A nanobody against small ribosomal subunit protein uS19

The starting design is a 115-residue nanobody that rests all three CDR loops and part of its framework on uS19, a small ribosomal subunit protein from unclassified Mycoplasmatales.

Starting design: EVQLVESGGGLVQTGDSLRLSCAASGSTDYLIYMAWFRQAPGKQRELVARVFLSIDIYYADFAKVRFTISRDTAKQTVYLQMSSLRPEDTAVYYCAVLSVPRLYWGQGTQVTVSS

Target: MSRSLKKELFINPKLKKKIDEYNKKIAELLKQGDEQKEIDKIYSNPIKVWSRSSTIYPEMIGFTIEIHKGKGFTKRQITQNMVGHKLGVFSPTRKTGKKGKAGTH

A model of the two together, with the target as the first chain:
Amino acid sequence: MSRSLKKELFINPKLKKKIDEYNKKIAELLKQGDEQKEIDKIYSNPIKVWSRSSTIYPEMIGFTIEIHKGKGFTKRQITQNMVGHKLGVFSPTRKTGKKGKAGTH
Amino acid sequence: EVQLVESGGGLVQTGDSLRLSCAASGSTDYLIYMAWFRQAPGKQRELVARVFLSIDIYYADFAKVRFTISRDTAKQTVYLQMSSLRPEDTAVYYCAVLSVPRLYWGQGTQVTVSS
């Protein structure tokens, strides 16, 4: 497999497109100044993402992302301090040990 | 919850400049939008300018030439620099911020431009 010497930052195009579309809608609603219900509807729709290698970028702040982890998704709301990390960092695929069953000591 | 403190309004003469400030405090982790609106007596509230995600700036047509919006991210403060003020700019100016998902409004600051 041929790769560059440095890994490039990757953003899934479908994710980027959806974020751009939602942010445009938010910006239009905010011109009117009293659209709280419509703004709530946009942010209440989690965005499912299978590409764990996507880099979190500032335009994603505030959205809730469901990040794929094999079986299922981890739901995370994007904050400023998450920017620059890959989505997969926030949806670990390693099962927690059986600590809940045995680890009360 | 977000608290907004607006300042910088006042009575000025035609041709003067003013700088409005609006500082946001409280739960600002999801603050992605800061804007100025205005409402003149007997008119609808209208957008003057806004900053979306610190990079997407929009001005209403009446504001494009004479007004400048800017944001200090460290202070979570938005500014409106108003130049060449005219009597028709007389209004209450409101700061608005979106801290996802809630939209917050300031109490407003009066700008009065005399002939």
């Amino acid at each position: 497999m041929s790769r560059s010497l440095k890994k490039e930052l990757f953003i899934n195009p479908k994710l980027k497109k959806k974020i751009d579309e939602y942010n445009k809608k938010i910006a239009e609603l905010l011109k009117q100044g009293d659209e709280q219900k419509e703004i709530d509807k946009i942010y209440s729709n989690p965005i499912k993402v299978w590409s764990r290698s996507s880099t979190i970028y500032p335009e994603m702040i505030g959205f809730t992302i469901e990040i794929h982890k094999g079986k299922g998704f981890t739901k995370r709301q994007i904050t400023q301090n998450m920017v620059g990390h890959k989505l997969g960092v926030f949806s670990p695929t390693r099962k927690t040990g059986k600590k809940g069953k045995a680890g009360t000591h | 919850e977000v608290q907004l403190v607006e300042s910088g309004g006042g009575l000025v003469q035609t041709g003067d400049s003013l700088r409005l400030s609006c500082a946001a405090s409280g739960s600002t982790d999801y603050l992605i939008y800061m804007a100025w609106f205005r409402q003149a007596p007997g008119k609808q509230r209208e957008l003057v300018a806004r900053v979306f995600l610190s990079i997407d700036i929009y001005y209403a047509d009446f504001a494009k030439v004479r007004f400048t919006i800017s944001r200090d991210t460290a202070k979570q403060t938005v500014y409106l620099q108003m130049s060449s003020l005219r009597p028709e700019d007389t209004a209450v100016y409101y700061c608005a911020v979106l801290s996802v998902p809630r939209l917050y409004w300031g109490q407003g600051t009066q700008v009065t431009v005399s002939s």

Every structure and binding outcome here comes from a prediction, and none is measured. Numbering is sequential along each chain and follows no antibody scheme.

In CDR1, Y30 lies against target Q77 and T79, I32 against target I61, and Y33 against target L30. CDR2 sets F52 on the target helix carrying N23, I26 and A27, and L53 on target E59. CDR3 reaches target L30, Q36, Y43 and G62, while the framework covers target K31 and G33. Each mutant is built on and compared with the reference, the best design so far.

Y33F removes a CDR1 hydroxyl that hydrogen-bonds to the backbone of target L30. Predicted binding is about the same, and the change is not kept. The ring still touches L30, so the hydrogen bond seems dispensable.

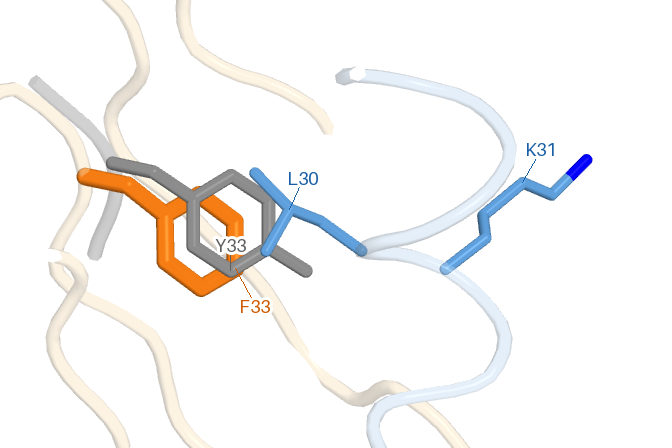
Y33F beside target L30 and K31, with the old side chain gray, the new one orange and target residues blue. Here and below, any dashes link polar atoms that lie close in one sampled model; the text follows the consensus of the predictions, so the two can differ.

The next mutant combines T28N in CDR1, F52M in CDR2 and P101R in CDR3. T28 has no steady contact, F52 covers target N23, I26 and A27, and P101 touches target Y43 while its backbone bonds to target Q36. The calculation favors this mutant, which becomes the reference. N28 makes a backbone hydrogen bond to target Q80, and M52 retains only N23. R101 keeps the proline's contacts, reaches target Q77, and hydrogen-bonds to target S44, T64 and the backbones of Y43 and G62. Arginine's length and several donors plausibly explain the gain, though the three changes are not separated here.

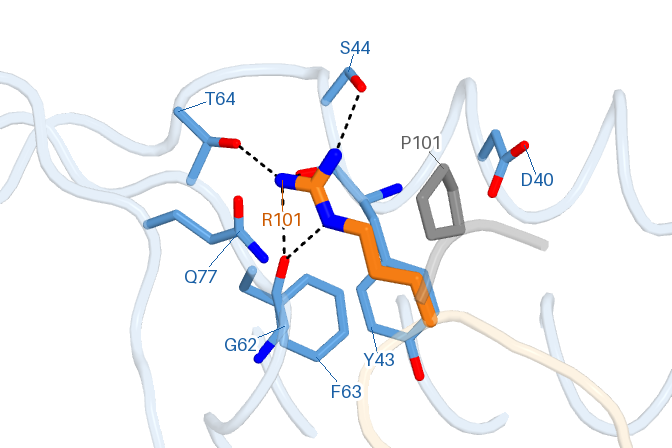
P101R among target D40, Y43, S44, G62, T64 and Q77.

I32R and L98W enlarge a CDR1 residue that grazes target N23, Y43, P58 and E59, and a CDR3 residue resting on target Y43. Predicted binding is far weaker, and no reliable pose emerges. Crowding or a buried charge could be responsible, but there are no contacts to judge from.

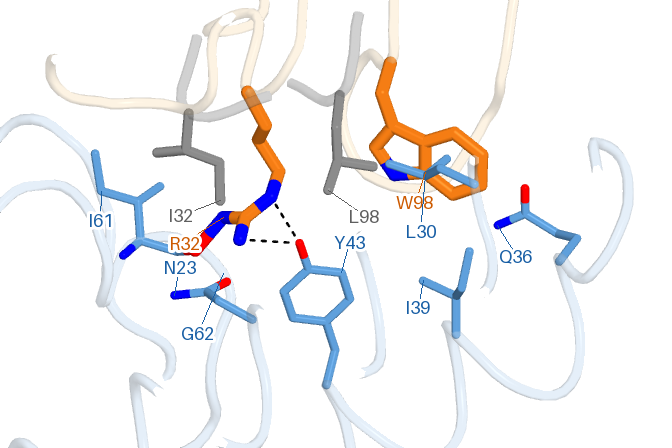
I32R and L98W with target N23, L30, Y43 and I61.

V100M lengthens a CDR3 residue that touches target I61 and makes a backbone hydrogen bond to target Y43. This mutant is expected to be a stronger binder and is carried forward. M100 lies across target G62, Q77 and T79, suggesting that a flexible, nonpolar chain reaches a strand surface that valine covers poorly. Binder M52 also gains target I26.

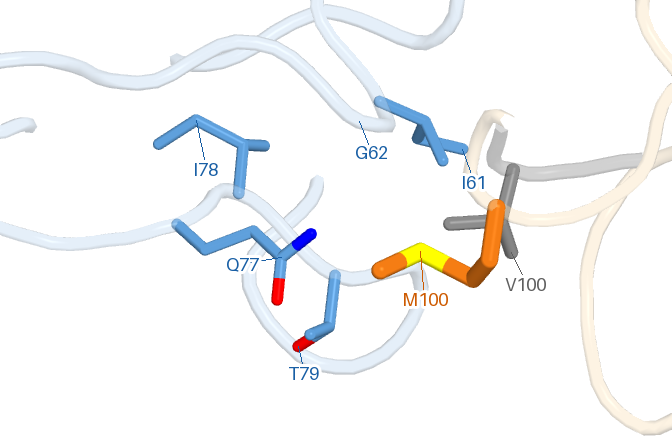
V100M near target I61, G62, Q77 and T79.

I32L moves the branch point of a CDR1 side chain that now only brushes target N23 and P58. The calculation shows no real preference, so the reference stands. L32 reaches target I61, apparently to little effect.

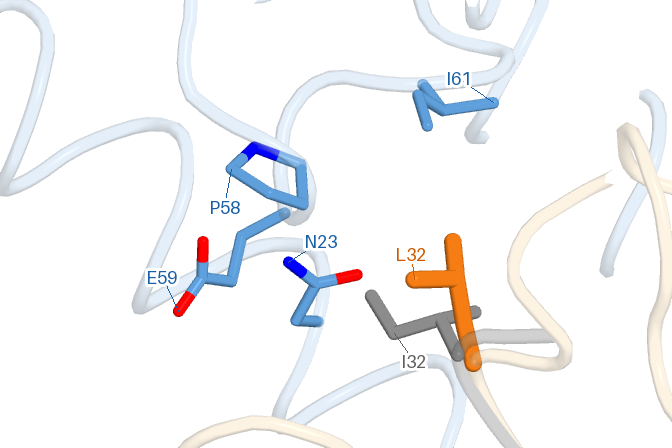
I32L with target N23, P58, E59 and I61.

I32L is then paired with D29S, at a CDR1 position whose backbone bonds to target Q80. Predicted binding is essentially unchanged, and neither change is kept. L32 now meets target P58, and S29 preserves the backbone bond, which evidently does not need aspartate.

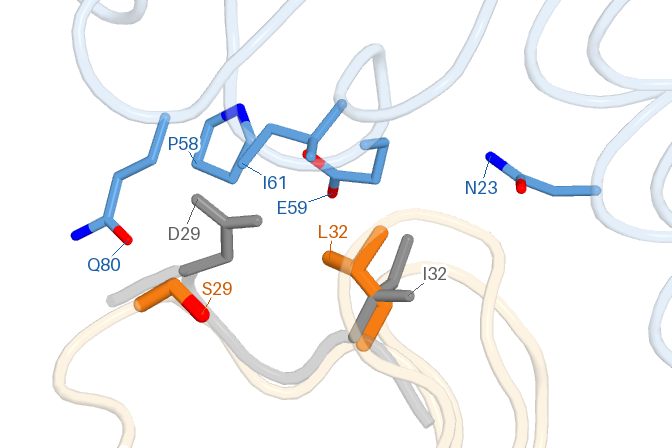
I32L and D29S with target N23, P58, E59, I61 and Q80.

Y30F and L31I alter neighbors in CDR1. Y30 at this stage holds target Q80 through a backbone hydrogen bond, and L31 has no lasting contact. Predicted binding is stronger, and both changes enter the reference. F30 keeps the bond and settles against target P58, I61 and Q80, while I31 stays out of contact. Losing the hydroxyl may let the ring fit this largely nonpolar patch, although I31 could contribute by shaping the loop.

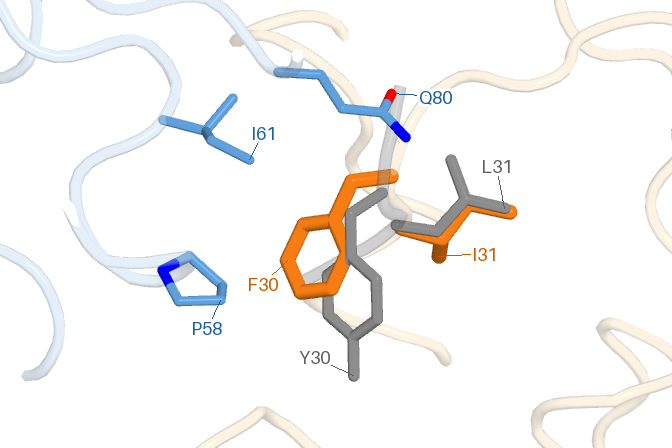
Y30F and L31I with target P58, I61 and Q80.

Y33I replaces the CDR1 ring on target L30 with a shorter, branched chain. It is disfavored by the calculation. I33 touches target A27 and L30, but binder M52 leaves target I26 and A27, and binder S54 loses its hydrogen bond to target E59. Since phenylalanine is tolerated in the starting design, the ring may be what supports CDR2.

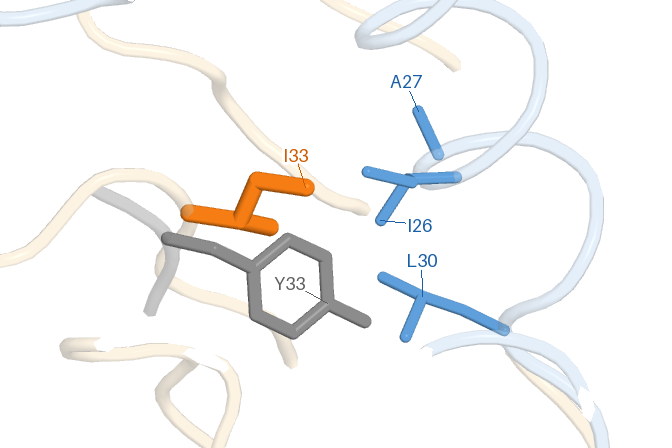
Y33I beside target I26, A27 and L30.

Another mutant joins Y33I, on target L30, with D29G, where the aspartate now just skims target Q80. It is expected to be a much weaker binder. I33 keeps L30, but binder M52 again loses target I26 and A27, and framework F37 shifts from target G33 to L30. G29 still skims Q80, so any added cost may come from a looser CDR1.

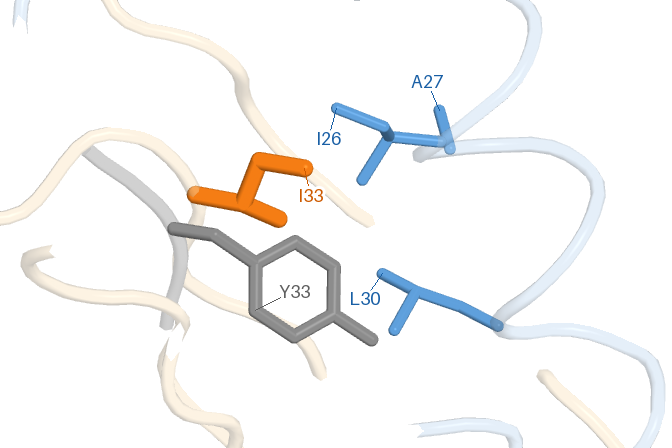
Y33I in the double mutant, with target I26, A27 and L30.

D29G, I32L and I55G come together. The two CDR1 residues make only glancing contacts, whereas I55 in CDR2 sits on target N23 and K24. Predicted binding is weaker. L32 meets target P58 and E59, but G55 holds nothing and binder M52 loses all its helix contacts. Removing I55 is a likely cause, though this mutant does not isolate it.

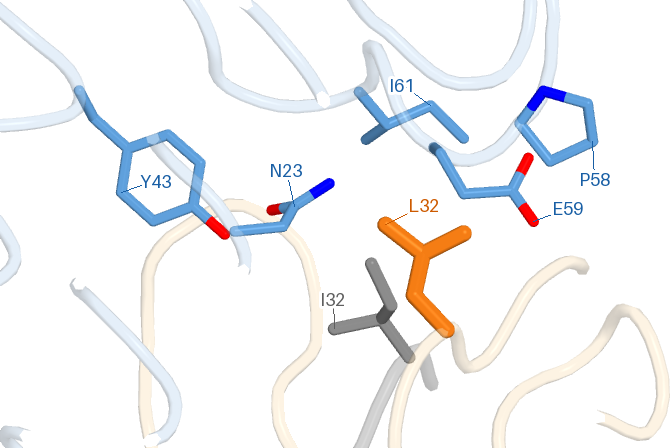
I32L in the triple mutant, with target N23, Y43, P58, E59 and I61.

L53F puts a ring at the CDR2 position touching target E59. The calculation rates it about level with the reference, which is retained. F53 stays on E59, and binder R101 gains a salt bridge to target D40, while binder F30, M52 and L98 each lose some packing. These shifts may cancel.

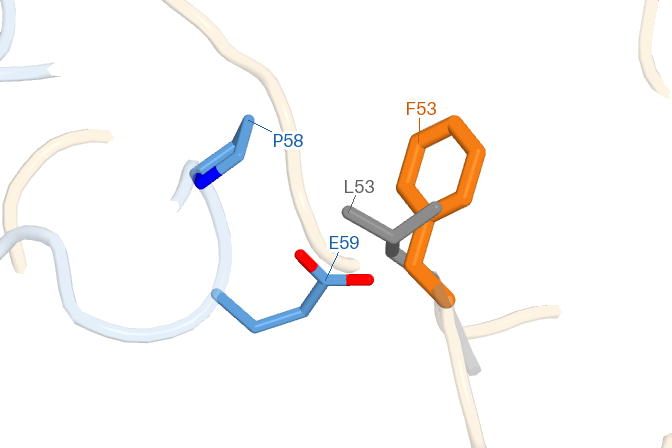
L53F next to target P58 and E59.

Y33F, L98G and R101I change the CDR1 ring on target L30, the CDR3 leucine on target Y43, and the arginine bonded to target Y43, S44, G62 and T64. The mutant is heavily disfavored and cannot be placed on the target with confidence. Y33F alone is neutral in the starting design, so suspicion falls on the two CDR3 changes, which remove nonpolar bulk and hydrogen-bond donors.

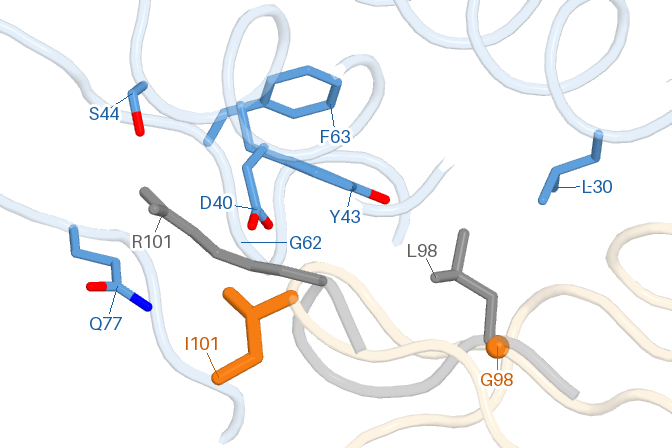
R101I and L98G laid onto the earlier design's pose, with target L30, Y43, S44, G62 and Q77.

R101S alone shortens that same hydrogen-bonding arginine. A weaker binder is expected. S101 keeps the backbone bond to target Q36 and the packing on target Y43 but loses the other contacts. Serine is presumably too short to span the target's helix and strand, which supports a real role for arginine.

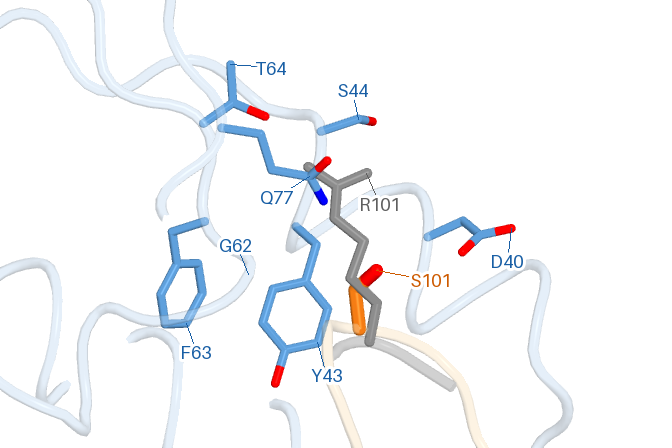
R101S among target D40, Y43, S44, G62, T64 and Q77.

I55L swaps the CDR2 isoleucine on target N23 and K24 for its isomer. Predicted binding is far weaker. L55 finds no steady contact, binder M52 loses target I26 and A27, and binder L53 loses target E59. Neither leucine nor glycine holds the helix, so isoleucine's branching near the backbone may be what seats this loop.

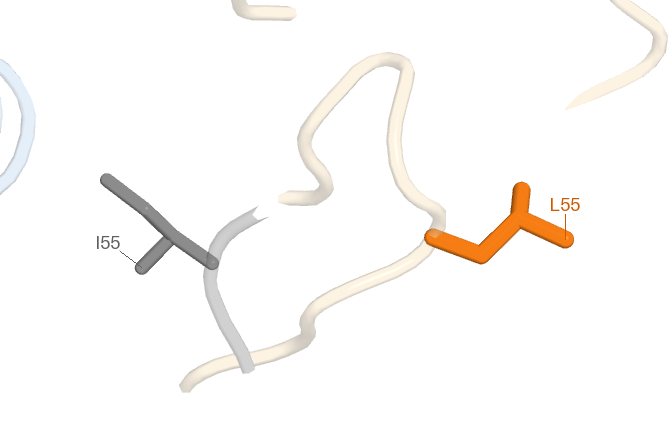
I55L with the old binder laid onto the new pose and no target residue near enough to draw.

N28Y, F30N and L103Y involve CDR1 and CDR3. N28 and F30 make backbone bonds to target Q80, F30 also covers target P58 and I61, and L103 touches target L30 with a backbone bond to target Q36. The calculation strongly disfavors the combination. Y28 loses contact, N30 bonds to the Q80 backbone without the ring's packing, and Y103 keeps L30 but not Q36. The cost may be shared among all three.

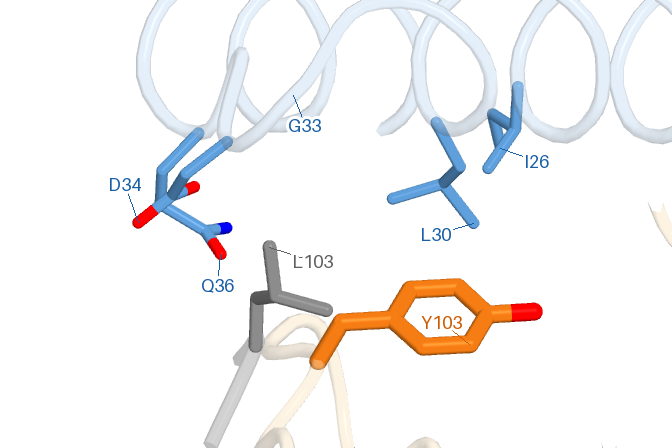
L103Y with target I26, L30, G33, D34 and Q36.

D29G and S54T alter the CDR1 residue grazing target Q80 and the CDR2 serine hydrogen-bonded to target E59. Predicted binding is weaker. T54 still touches E59 but loses the bond, perhaps because its methyl group turns the hydroxyl away. G29 may share the blame, as every mutant carrying it is disfavored, though it is never tested alone.

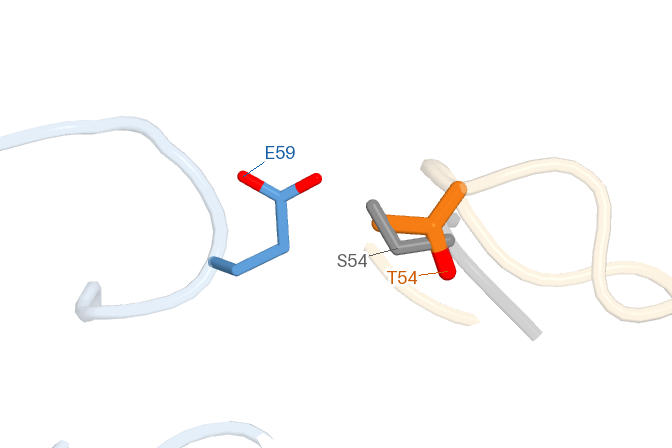
S54T beside target E59.

F30S removes the CDR1 ring from target P58, I61 and Q80. The result is expected to be a weaker binder. S30 keeps the backbone bond and adds another hydrogen bond to Q80, which apparently cannot replace the lost nonpolar packing.

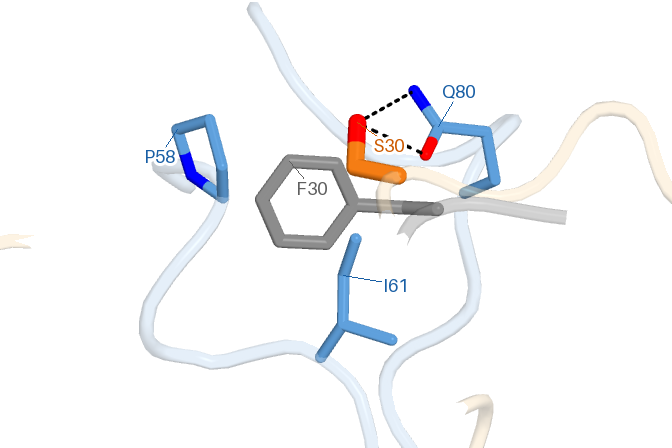
F30S with target P58, I61 and Q80.

The best design overall carries T28N, Y30F, L31I, F52M, V100M and P101R. Its predicted binding is far stronger than that of the starting design, and its interface is modelled with confidence.

Final design: EVQLVESGGGLVQTGDSLRLSCAASGSNDFIIYMAWFRQAPGKQRELVARVMLSIDIYYADFAKVRFTISRDTAKQTVYLQMSSLRPEDTAVYYCAVLSMRRLYWGQGTQVTVSS

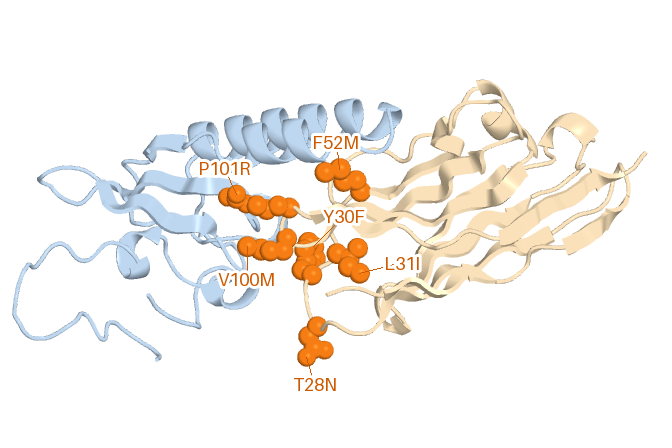
The final complex, with the target pale blue, the binder pale orange and side chains that differ from the start as orange spheres.

The predictions favor a binder that engages this target with all three loops. In CDR1, they favor phenylalanine at 30 over target P58 and I61, backbone bonds to target Q80, and an aromatic ring at 33 on target L30. In CDR2, the favored arrangement has M52 and I55 on the target helix from N23 to A27, with S54 bonded to target E59. In CDR3, it has a long nonpolar chain at 100 on the target strands, arginine at 101 bridging target Y43 and S44 to G62 and T64, and leucines at 98 and 103.

Conservative changes at binder positions 32 and 53 make little difference. The predictions argue against small polar residues at 30 or 101, isoleucine at 33, and even leucine at 55. Glycine at 29, arginine at 32 and large size changes at 98 also look risky, although that evidence comes only from combined changes.